# A nanobody against a DUF2299 domain-containing protein

An arginine projects from a strand of the target, a DUF2299 domain-containing protein from Thermoprotei, and meets tyrosines, an aspartate and another arginine from the starting nanobody. The surrounding surface mixes charged and hydrophobic side chains.

Target sequence: MEEEYIDVHEGGREYWLQKIADHIKLRGFRYEAHGDNIRIILERGVTIDFGSEPEGLCFYSRVMLPSGDDHDEINDYISDMSIFIKIASIMPRPVSYVVDESMSDYKILNMKRCFKSFEEVINVIDRLYDHFSQEGRNTSE

Starting nanobody: QVQLVESGGGLVQPGRSLRLSCAASGYTIGYYHNAWYRQAPGKQRELVASISVKSSIKYADSVKGRFTISRDNGKNTVYLQMNSLKPEDTAVYYCNVDLGRYWGQGTQVTVSS

The two are predicted to dock like this:
């Protein structure tokens, strides 16, 4: 089996990021592009970012952890976390998690999953589409 | 590329008002958490006000009733209306977008007799 491998060196980063952006656009995701960063914007402002690393193209997502006992803050956290968990369930394992405590007033839980195979990246984007766009997919008018 | 440009700072007397603006380009502010932070010399940066994607608003206790955060999605701009300014409000004010991901350069607010 021959796989198309992602080469992020020697100018390949722009090539692969453009191919990913084209696929994201084909699926009709709300997205933004910022130089070397492509971002899918899901409901409630939860995002999936694509970045290039030495190990390949990486998916990133994050959620703010609650800082106190305010009911509105906790309800927002639960709603945002449900989306974050759904993203994590779509990713092939292992997925890396890191808590960012650089801000004094909140913590951010980050996820990262990197791929060297373009087919794997596209498969993940297609699974995201299936799980987040079910209504649009089934209304072919 | 994402850019944030703050404006509206300055030197004012106590009791006066200022309106800070944070004009954004390269992203849509309505998709993200937006916040104003401030940092006085020798002190830690502190949250002043924030507005969530669902428009839930939070203020520091020290500014409640005096400051108002808002945003105008049509102009892609976040505002901080600062009324009844006090000398303790003196600080560099920073616009923050996406939970610490993007920061402006800061605008100085000085409240002095």
């Amino acid at each position: 089996m021959e796989e198309e491998y992602i080469d992020v060196h020697e100018g390949g980063r722009e090539y692969w990021l453009q191919k990913i952006a084209d696929h994201i656009k084909l699926r009709g995701f709300r997205y933004e592009a910022h130089g070397d960063n492509i971002r899918i914007i899901l409901e409630r402002g939860v995002t999936i970012d694509f970045g290039s690393e030495p190990e390949g193209l990486c998916f990133y997502s994050r959620v703010m952890l609650p800082s106190g006992d305010d009911h509105d803050e906790i309800n927002d956290y639960i709603s945002d976390m449900s989306i974050f968990i759904k993203i994590a369930s779509i990713m092939p394992r292992p997925v890396s998690y890191v808590v960012d405590e650089s801000m004094s007033d909140y913590k951010i839980l980050n996820m990262k999953r990197c791929f060297k195979s373009f087919e794997e990246v596209i498969n993940v984007i297609d699974r995201l589409y299936d799980h987040f766009s079910q209504e649009g997919r089934n209304t072919s008018e | 590329q994402v850019q944030l440009v703050e404006s509206g700072g300055g030197l004012v007397q106590p009791g006066r008002s200022l309106r800070l603006s944070c004009a954004a380009s390269g992203y849509t502010i309505g998709y993200y958490h937006n916040a104003w932070y401030r940092q006085a010399p020798g002190k830690q940066r502190e949250l002043v006000a924030s507005i969530s994607v669902k428009s839930s608003i939070k203020y520091a206790d020290s500014v409640k009733g005096r400051f108002t955060i808002s945003r105008d999605n049509g102009k892609n701009t976040v505002y901080l209306q600062m009324n009844s300014l006090k000398p303790e409000d003196t600080a560099v004010y920073y616009c923050n977008v996406d939970l610490g991901r993007y920061w402006g350069q800061g605008t100085q607010v000085t409240v002095s007799s």

Every structure and outcome here is computed, with nothing measured in a lab. Numbering runs sequentially along each chain rather than by an antibody scheme, and residues belong to the nanobody unless marked as the target's. Each design adds substitutions to the incumbent, the best design so far, and is compared with it.

## CDR1 and CDR3 on the target's strands

Does Y31A+Y32W weaken or strengthen binding to the target?

Prediction: Weakens, so the starting design stays. Y31 lies against target R30, E32 and I41, which alanine hardly reaches. Tryptophan still rests on target R39 but lacks Y32's hydrogen bonds to target E32 and R39. Either loss could be responsible.

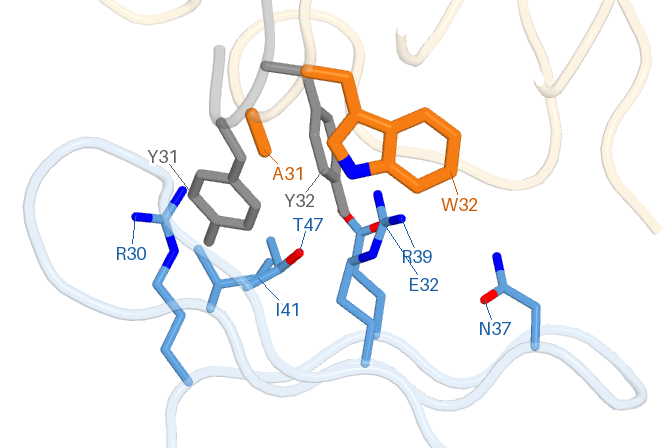
Y31A+Y32W near target R30, E32, R39 and I41, with old side chains in gray, new ones in orange and target residues in blue. Only one of the repeated predictions is pictured each time, with dashes for its possible hydrogen bonds; the text follows the consensus of the predictions, so the two can differ.

Does Y31L+Y32L improve binding to the target?

Prediction: No, it makes binding far worse, and the pair is dropped. The nanobody cannot be placed reliably, so there are no new contacts to interpret. Leucine lacks the ring and hydroxyl through which the tyrosines engage the target.

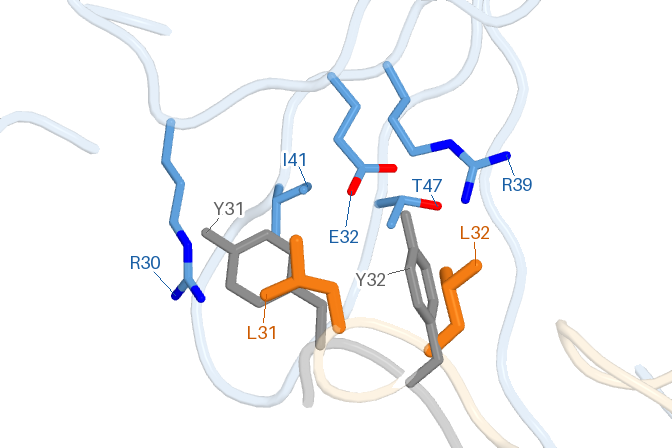
Y31L+Y32L with target R30, E32, R39 and I41.

Does R101L render the nanobody less effective at binding?

Prediction: Yes, less effective, so R101 stays. The arginine forms a salt bridge with target D49 despite lying near the positive target residues R39 and R62. Leucine loses that bridge and only grazes the arginines, which suggests that R101's contacts outweigh the repulsion.

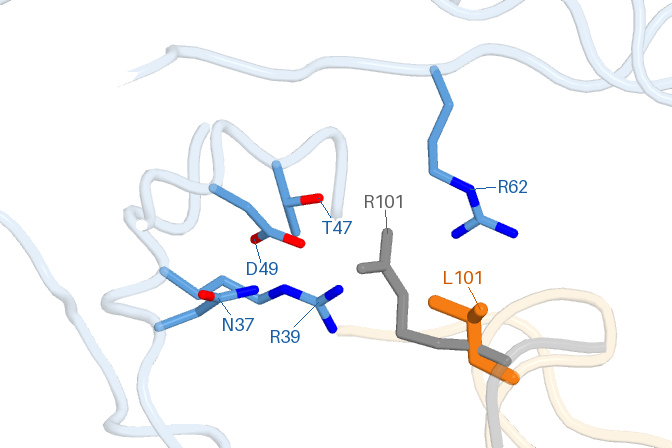
R101L with target R39, D49 and R62.

Does G26R+Y27N leave binding intact?

Prediction: No, it impairs binding and is set aside. R26 touches and hydrogen-bonds to target H34, replacing glycine's backbone bond. However, N27 gives up the tyrosine's contact with that histidine, and neighbouring T28 loses its hydrogen bonds to target E32.

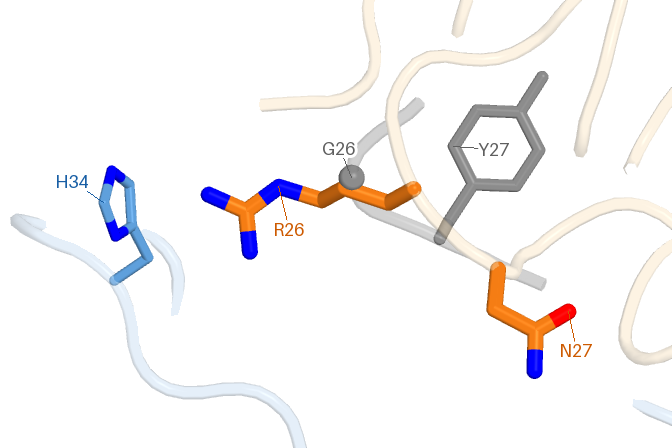
G26R+Y27N beside target H34, with the old nanobody laid onto the new pose.

Does Y27W weaken or strengthen binding?

Prediction: Strengthens, and this design becomes the incumbent. Where tyrosine rests only on target H34, tryptophan also reaches target E32, N37 and R39. The larger ring probably helps by covering more of the strand surface.

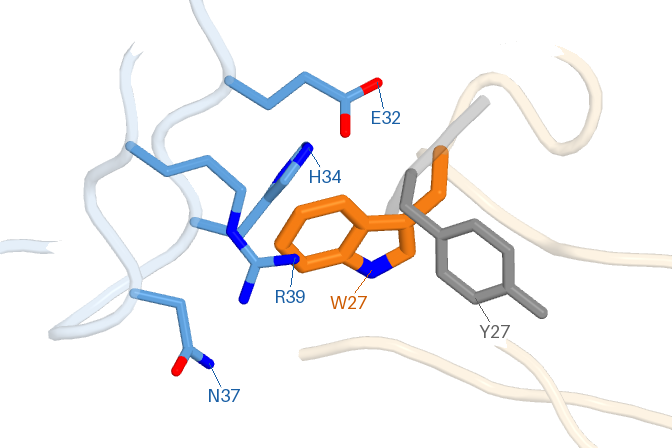
Y27W with target E32, H34, N37 and R39.

Does Y31K improve binding?

Prediction: No, it makes binding far worse, so Y31 remains. No dependable arrangement of the complex emerges. A flexible, positive lysine is plausibly a poor replacement for a ring lying across target R30, E32 and I41.

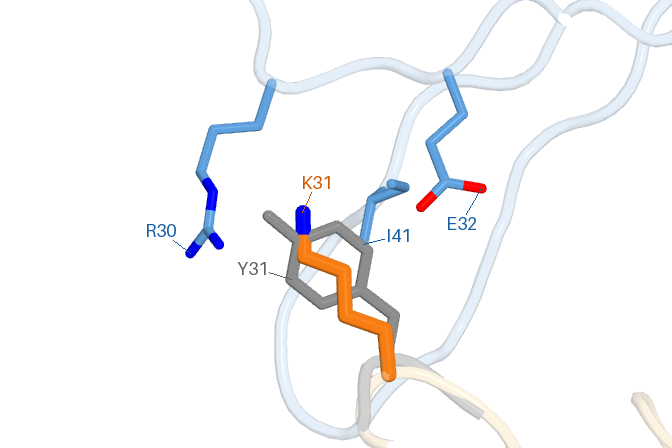
Y31K with target R30, E32 and I41.

## From the helical patch to the hydrophobic patch

Does S56H+L99M make the nanobody a less effective binder?

Prediction: No, more effective, and both substitutions join W27 in the incumbent. Serine scarcely reaches target D76, whereas histidine hydrogen-bonds to it and also leans on target D72. Methionine keeps leucine's contacts with target M64 and Y106 while shifting its packing from target I108 to target R62. New hydrogen bonds also link S52 to target D76 and K58 to target S67. Neither substitution can be credited alone.

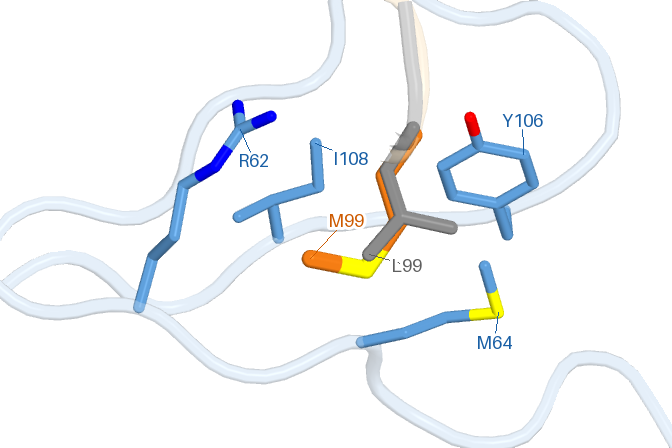
L99M with target R62, M64, Y106 and I108.

Does Y31F+Y32R leave binding intact?

Prediction: No, it severely impairs binding, and both tyrosines stay. Phenylalanine retains target I41 but loses target R30 and E32. R32 forms a salt bridge with target E32, yet puts a positive charge beside target R39, where the ring used to rest. That repulsion may contribute.

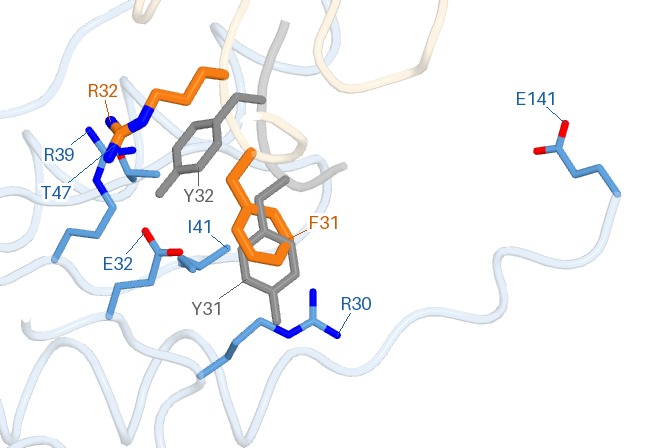
Y31F+Y32R with target R30, E32, R39 and I41.

Does K54R+G100R weaken or strengthen binding?

Prediction: Strengthens, and both are carried forward. K54 meets only target R44, while R54 adds salt bridges to target D76 and D80 and a hydrogen bond to target S79. G100 offers just a backbone bond to target Y106, while R100 pairs with target D100 and D105 and lies along target M103, Y106 and I108. Reaching these acidic groups likely helps, though each arginine's share is unknown.

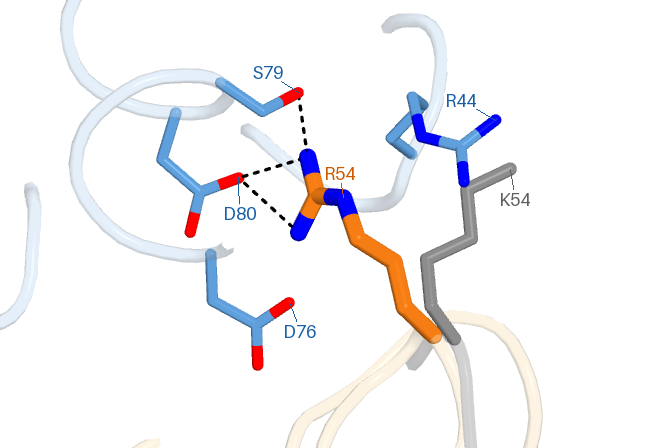
K54R with target R44, D76, S79 and D80.

## Contacts across the strands

Does Y31F+Y102Q improve binding?

Prediction: No, it makes binding worse, and the incumbent stands. F31 preserves the ring contacts with target R30, E32 and I41. Q102 finds no stable partner, whereas Y102 hydrogen-bonds to target N37 and R39 and rests on the latter. Position 102 is therefore the likelier cause.

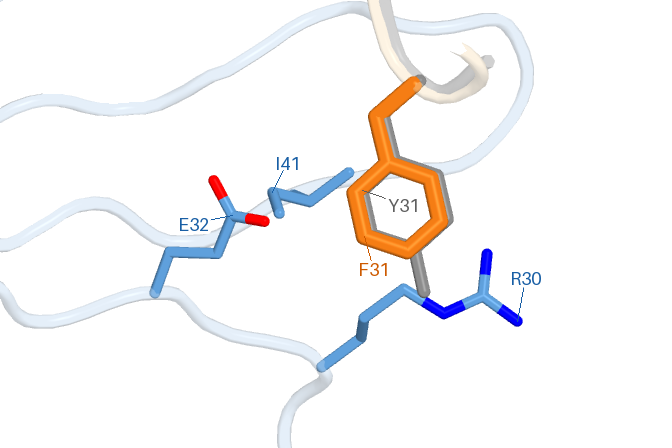
Y31F with target R30, E32 and I41.

Does G26E render the nanobody less effective at binding?

Prediction: No, it is about equally effective, and the incumbent keeps G26. Glutamate lies against target H34 in place of glycine's backbone hydrogen bond, and V2 loses touch with that histidine. The gains and losses appear to cancel.

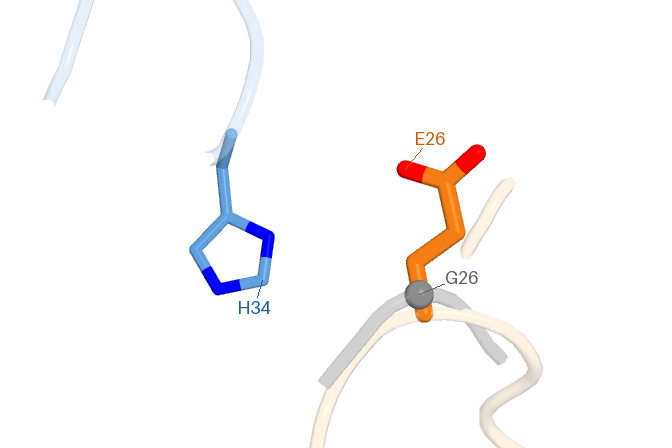
G26E beside target H34.

Does H56I+M99V leave binding intact?

Prediction: No, it greatly impairs binding, so neither is kept. Isoleucine still touches target D72 and D76, but its side chain cannot make histidine's hydrogen bonds to them. The shorter valine touches target M64 and I108 but loses methionine's packing against target R62 and Y106. Both changes could be costly.

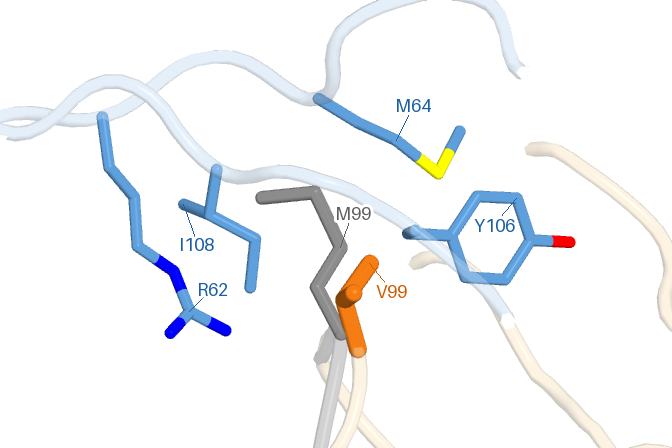
M99V with target R62, M64, Y106 and I108.

Does Y31F+Y102D weaken or strengthen binding?

Prediction: Weakens sharply, leaving the incumbent in place. F31 loses target E32 and gains a backbone hydrogen bond to target G45, while D102 keeps none of the tyrosine's contacts. The drop is larger than with Y31F+Y102Q, implying that aspartate suits this position less than glutamine. The contacts do not clearly show why.

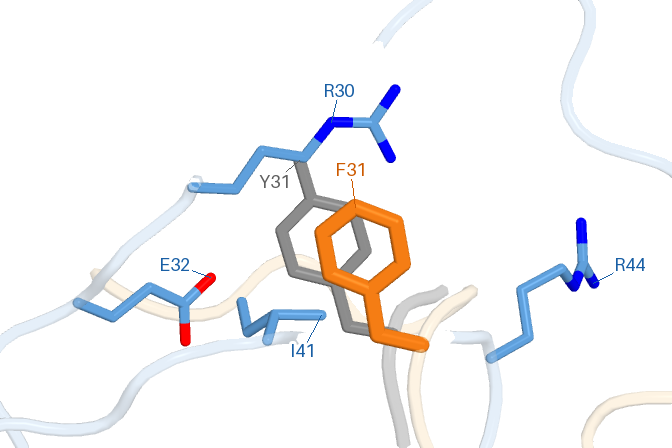
Y31F with target R30, E32, I41 and R44.

Does Y31R improve binding?

Prediction: No, it makes binding worse and is discarded. Arginine keeps target I41 but no longer lies against target R30 and E32, and it brings like charge close to target R30. As with lysine, a positive side chain seems ill suited here.

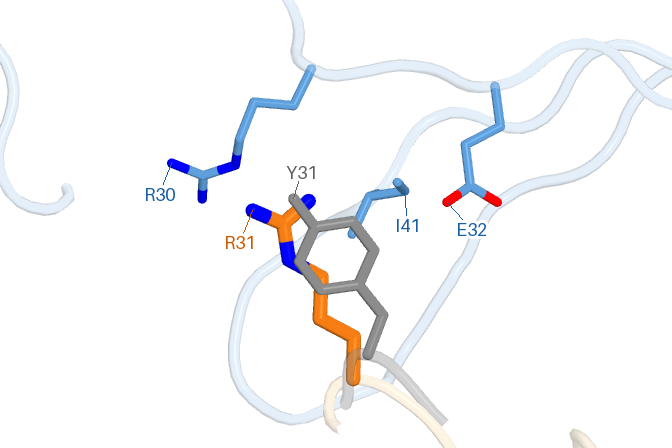
Y31R with target R30, E32 and I41.

Does Y32R+M99L make the nanobody a less effective binder?

Prediction: Yes, less effective, so Y32 and M99 remain. R32 again gains a salt bridge to target E32 while sitting by the positive target R39, which loses its hydrogen bond from Y102. Leucine trades packing on target R62 for target I108. The effects cannot be separated.

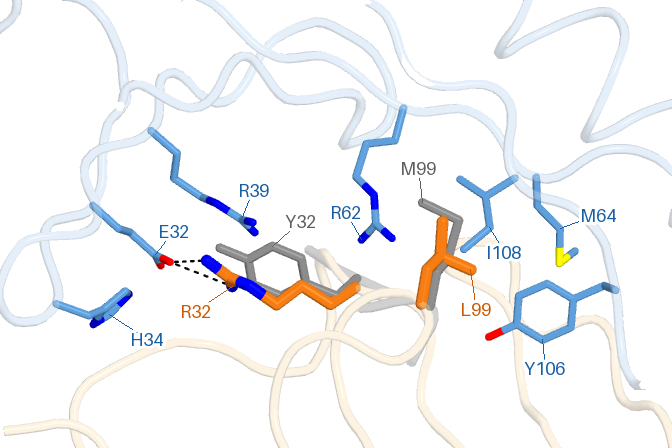
Y32R+M99L with target E32, R39, R62, M64, Y106 and I108.

Does T28V+Y102N leave binding intact?

Prediction: No, it impairs binding and is not adopted. Valine resembles threonine in shape but has no hydroxyl, and the side-chain and backbone hydrogen bonds to target E32 disappear. N102 loses the tyrosine's hold on target N37 and R39. Either change could explain the decline.

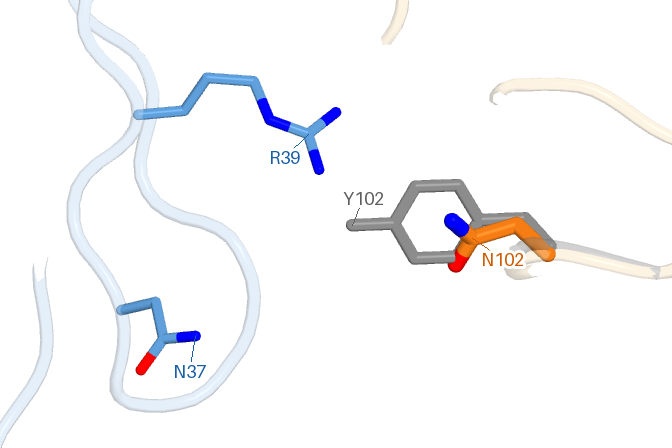
Y102N with target N37 and R39.

## CDR2 and the base of CDR3

Does R54Y+Y102F weaken or strengthen binding?

Prediction: Neither; it holds about steady, and the incumbent is unchanged. Y54 replaces arginine's salt bridges with broader packing and hydrogen bonds to target D80 and the backbone of target R44. F102 loses the hydroxyl's bonds but still rests on target R39. The ring may be what matters most at 102, although the substitutions could be offsetting each other.

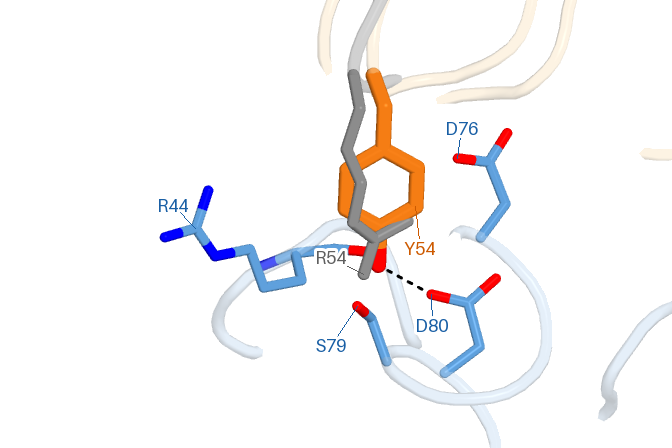
R54Y with target R44, D76, S79 and D80.

Does S52D+R101F improve binding?

Prediction: No, it makes binding far worse, and the pair is rejected. Serine's hydrogen bond to target D76 gives way to a close approach of negative charges. F101 still touches target R62 but loses the salt bridge to target D49, and Y102 parts from target R39. Both substitutions appear to spoil the match of charges.

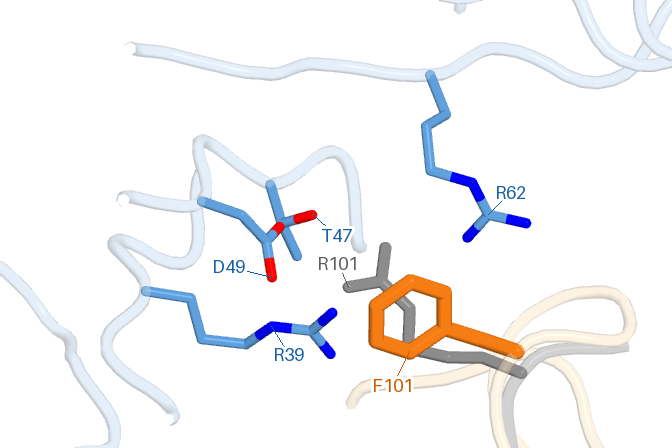
R101F with target R39, D49 and R62.

## The whole interface

The best design carries Y27W+K54R+S56H+L99M+G100R. It is predicted to bind far better than the starting nanobody, and its interface is modelled with confidence.

Final nanobody: QVQLVESGGGLVQPGRSLRLSCAASGWTIGYYHNAWYRQAPGKQRELVASISVRSHIKYADSVKGRFTISRDNGKNTVYLQMNSLKPEDTAVYYCNVDMRRYWGQGTQVTVSS

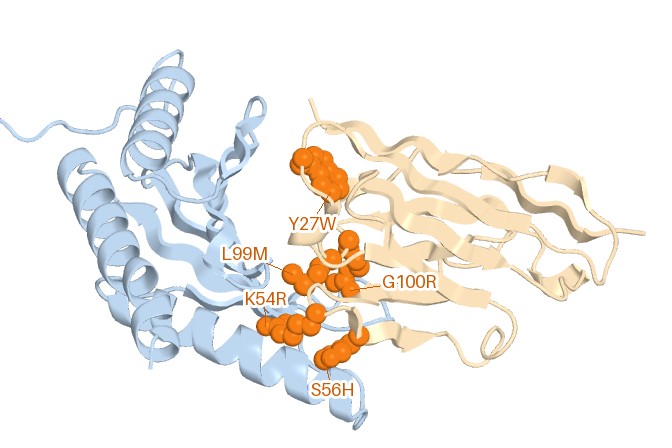
The final complex, with the target in pale blue, the nanobody in pale orange and side chains that differ from the start as orange spheres.

On the target's strands, the predictions favor aromatic side chains: Y31 across target R30, E32 and I41, Y32 at target E32 and R39, and a ring at 102 against target R39. Tryptophan at 27 is the only gain traced to a single substitution, though in the final model it rests only on target E32. T28 is best kept as a hydrogen-bond partner for that same glutamate.

At the target's acidic groups, they favor hydrogen-bond donors and positive charge. S52, H56 and R54 face the helical patch around target D76, R100 reaches target D100 and D105, and R101 pairs with target D49. Position 99 seems to suit a long hydrophobic side chain over target M64 and Y106. Much of this evidence comes from paired substitutions, so individual roles remain inferences.

The predictions tolerate glutamate at 26, and tyrosine at 54 together with phenylalanine at 102. They argue against positive or aliphatic replacements at 31 and 32, hydrophobic replacements at 101, non-aromatic polar residues at 102, an acid at 52, and isoleucine at 56 combined with valine at 99.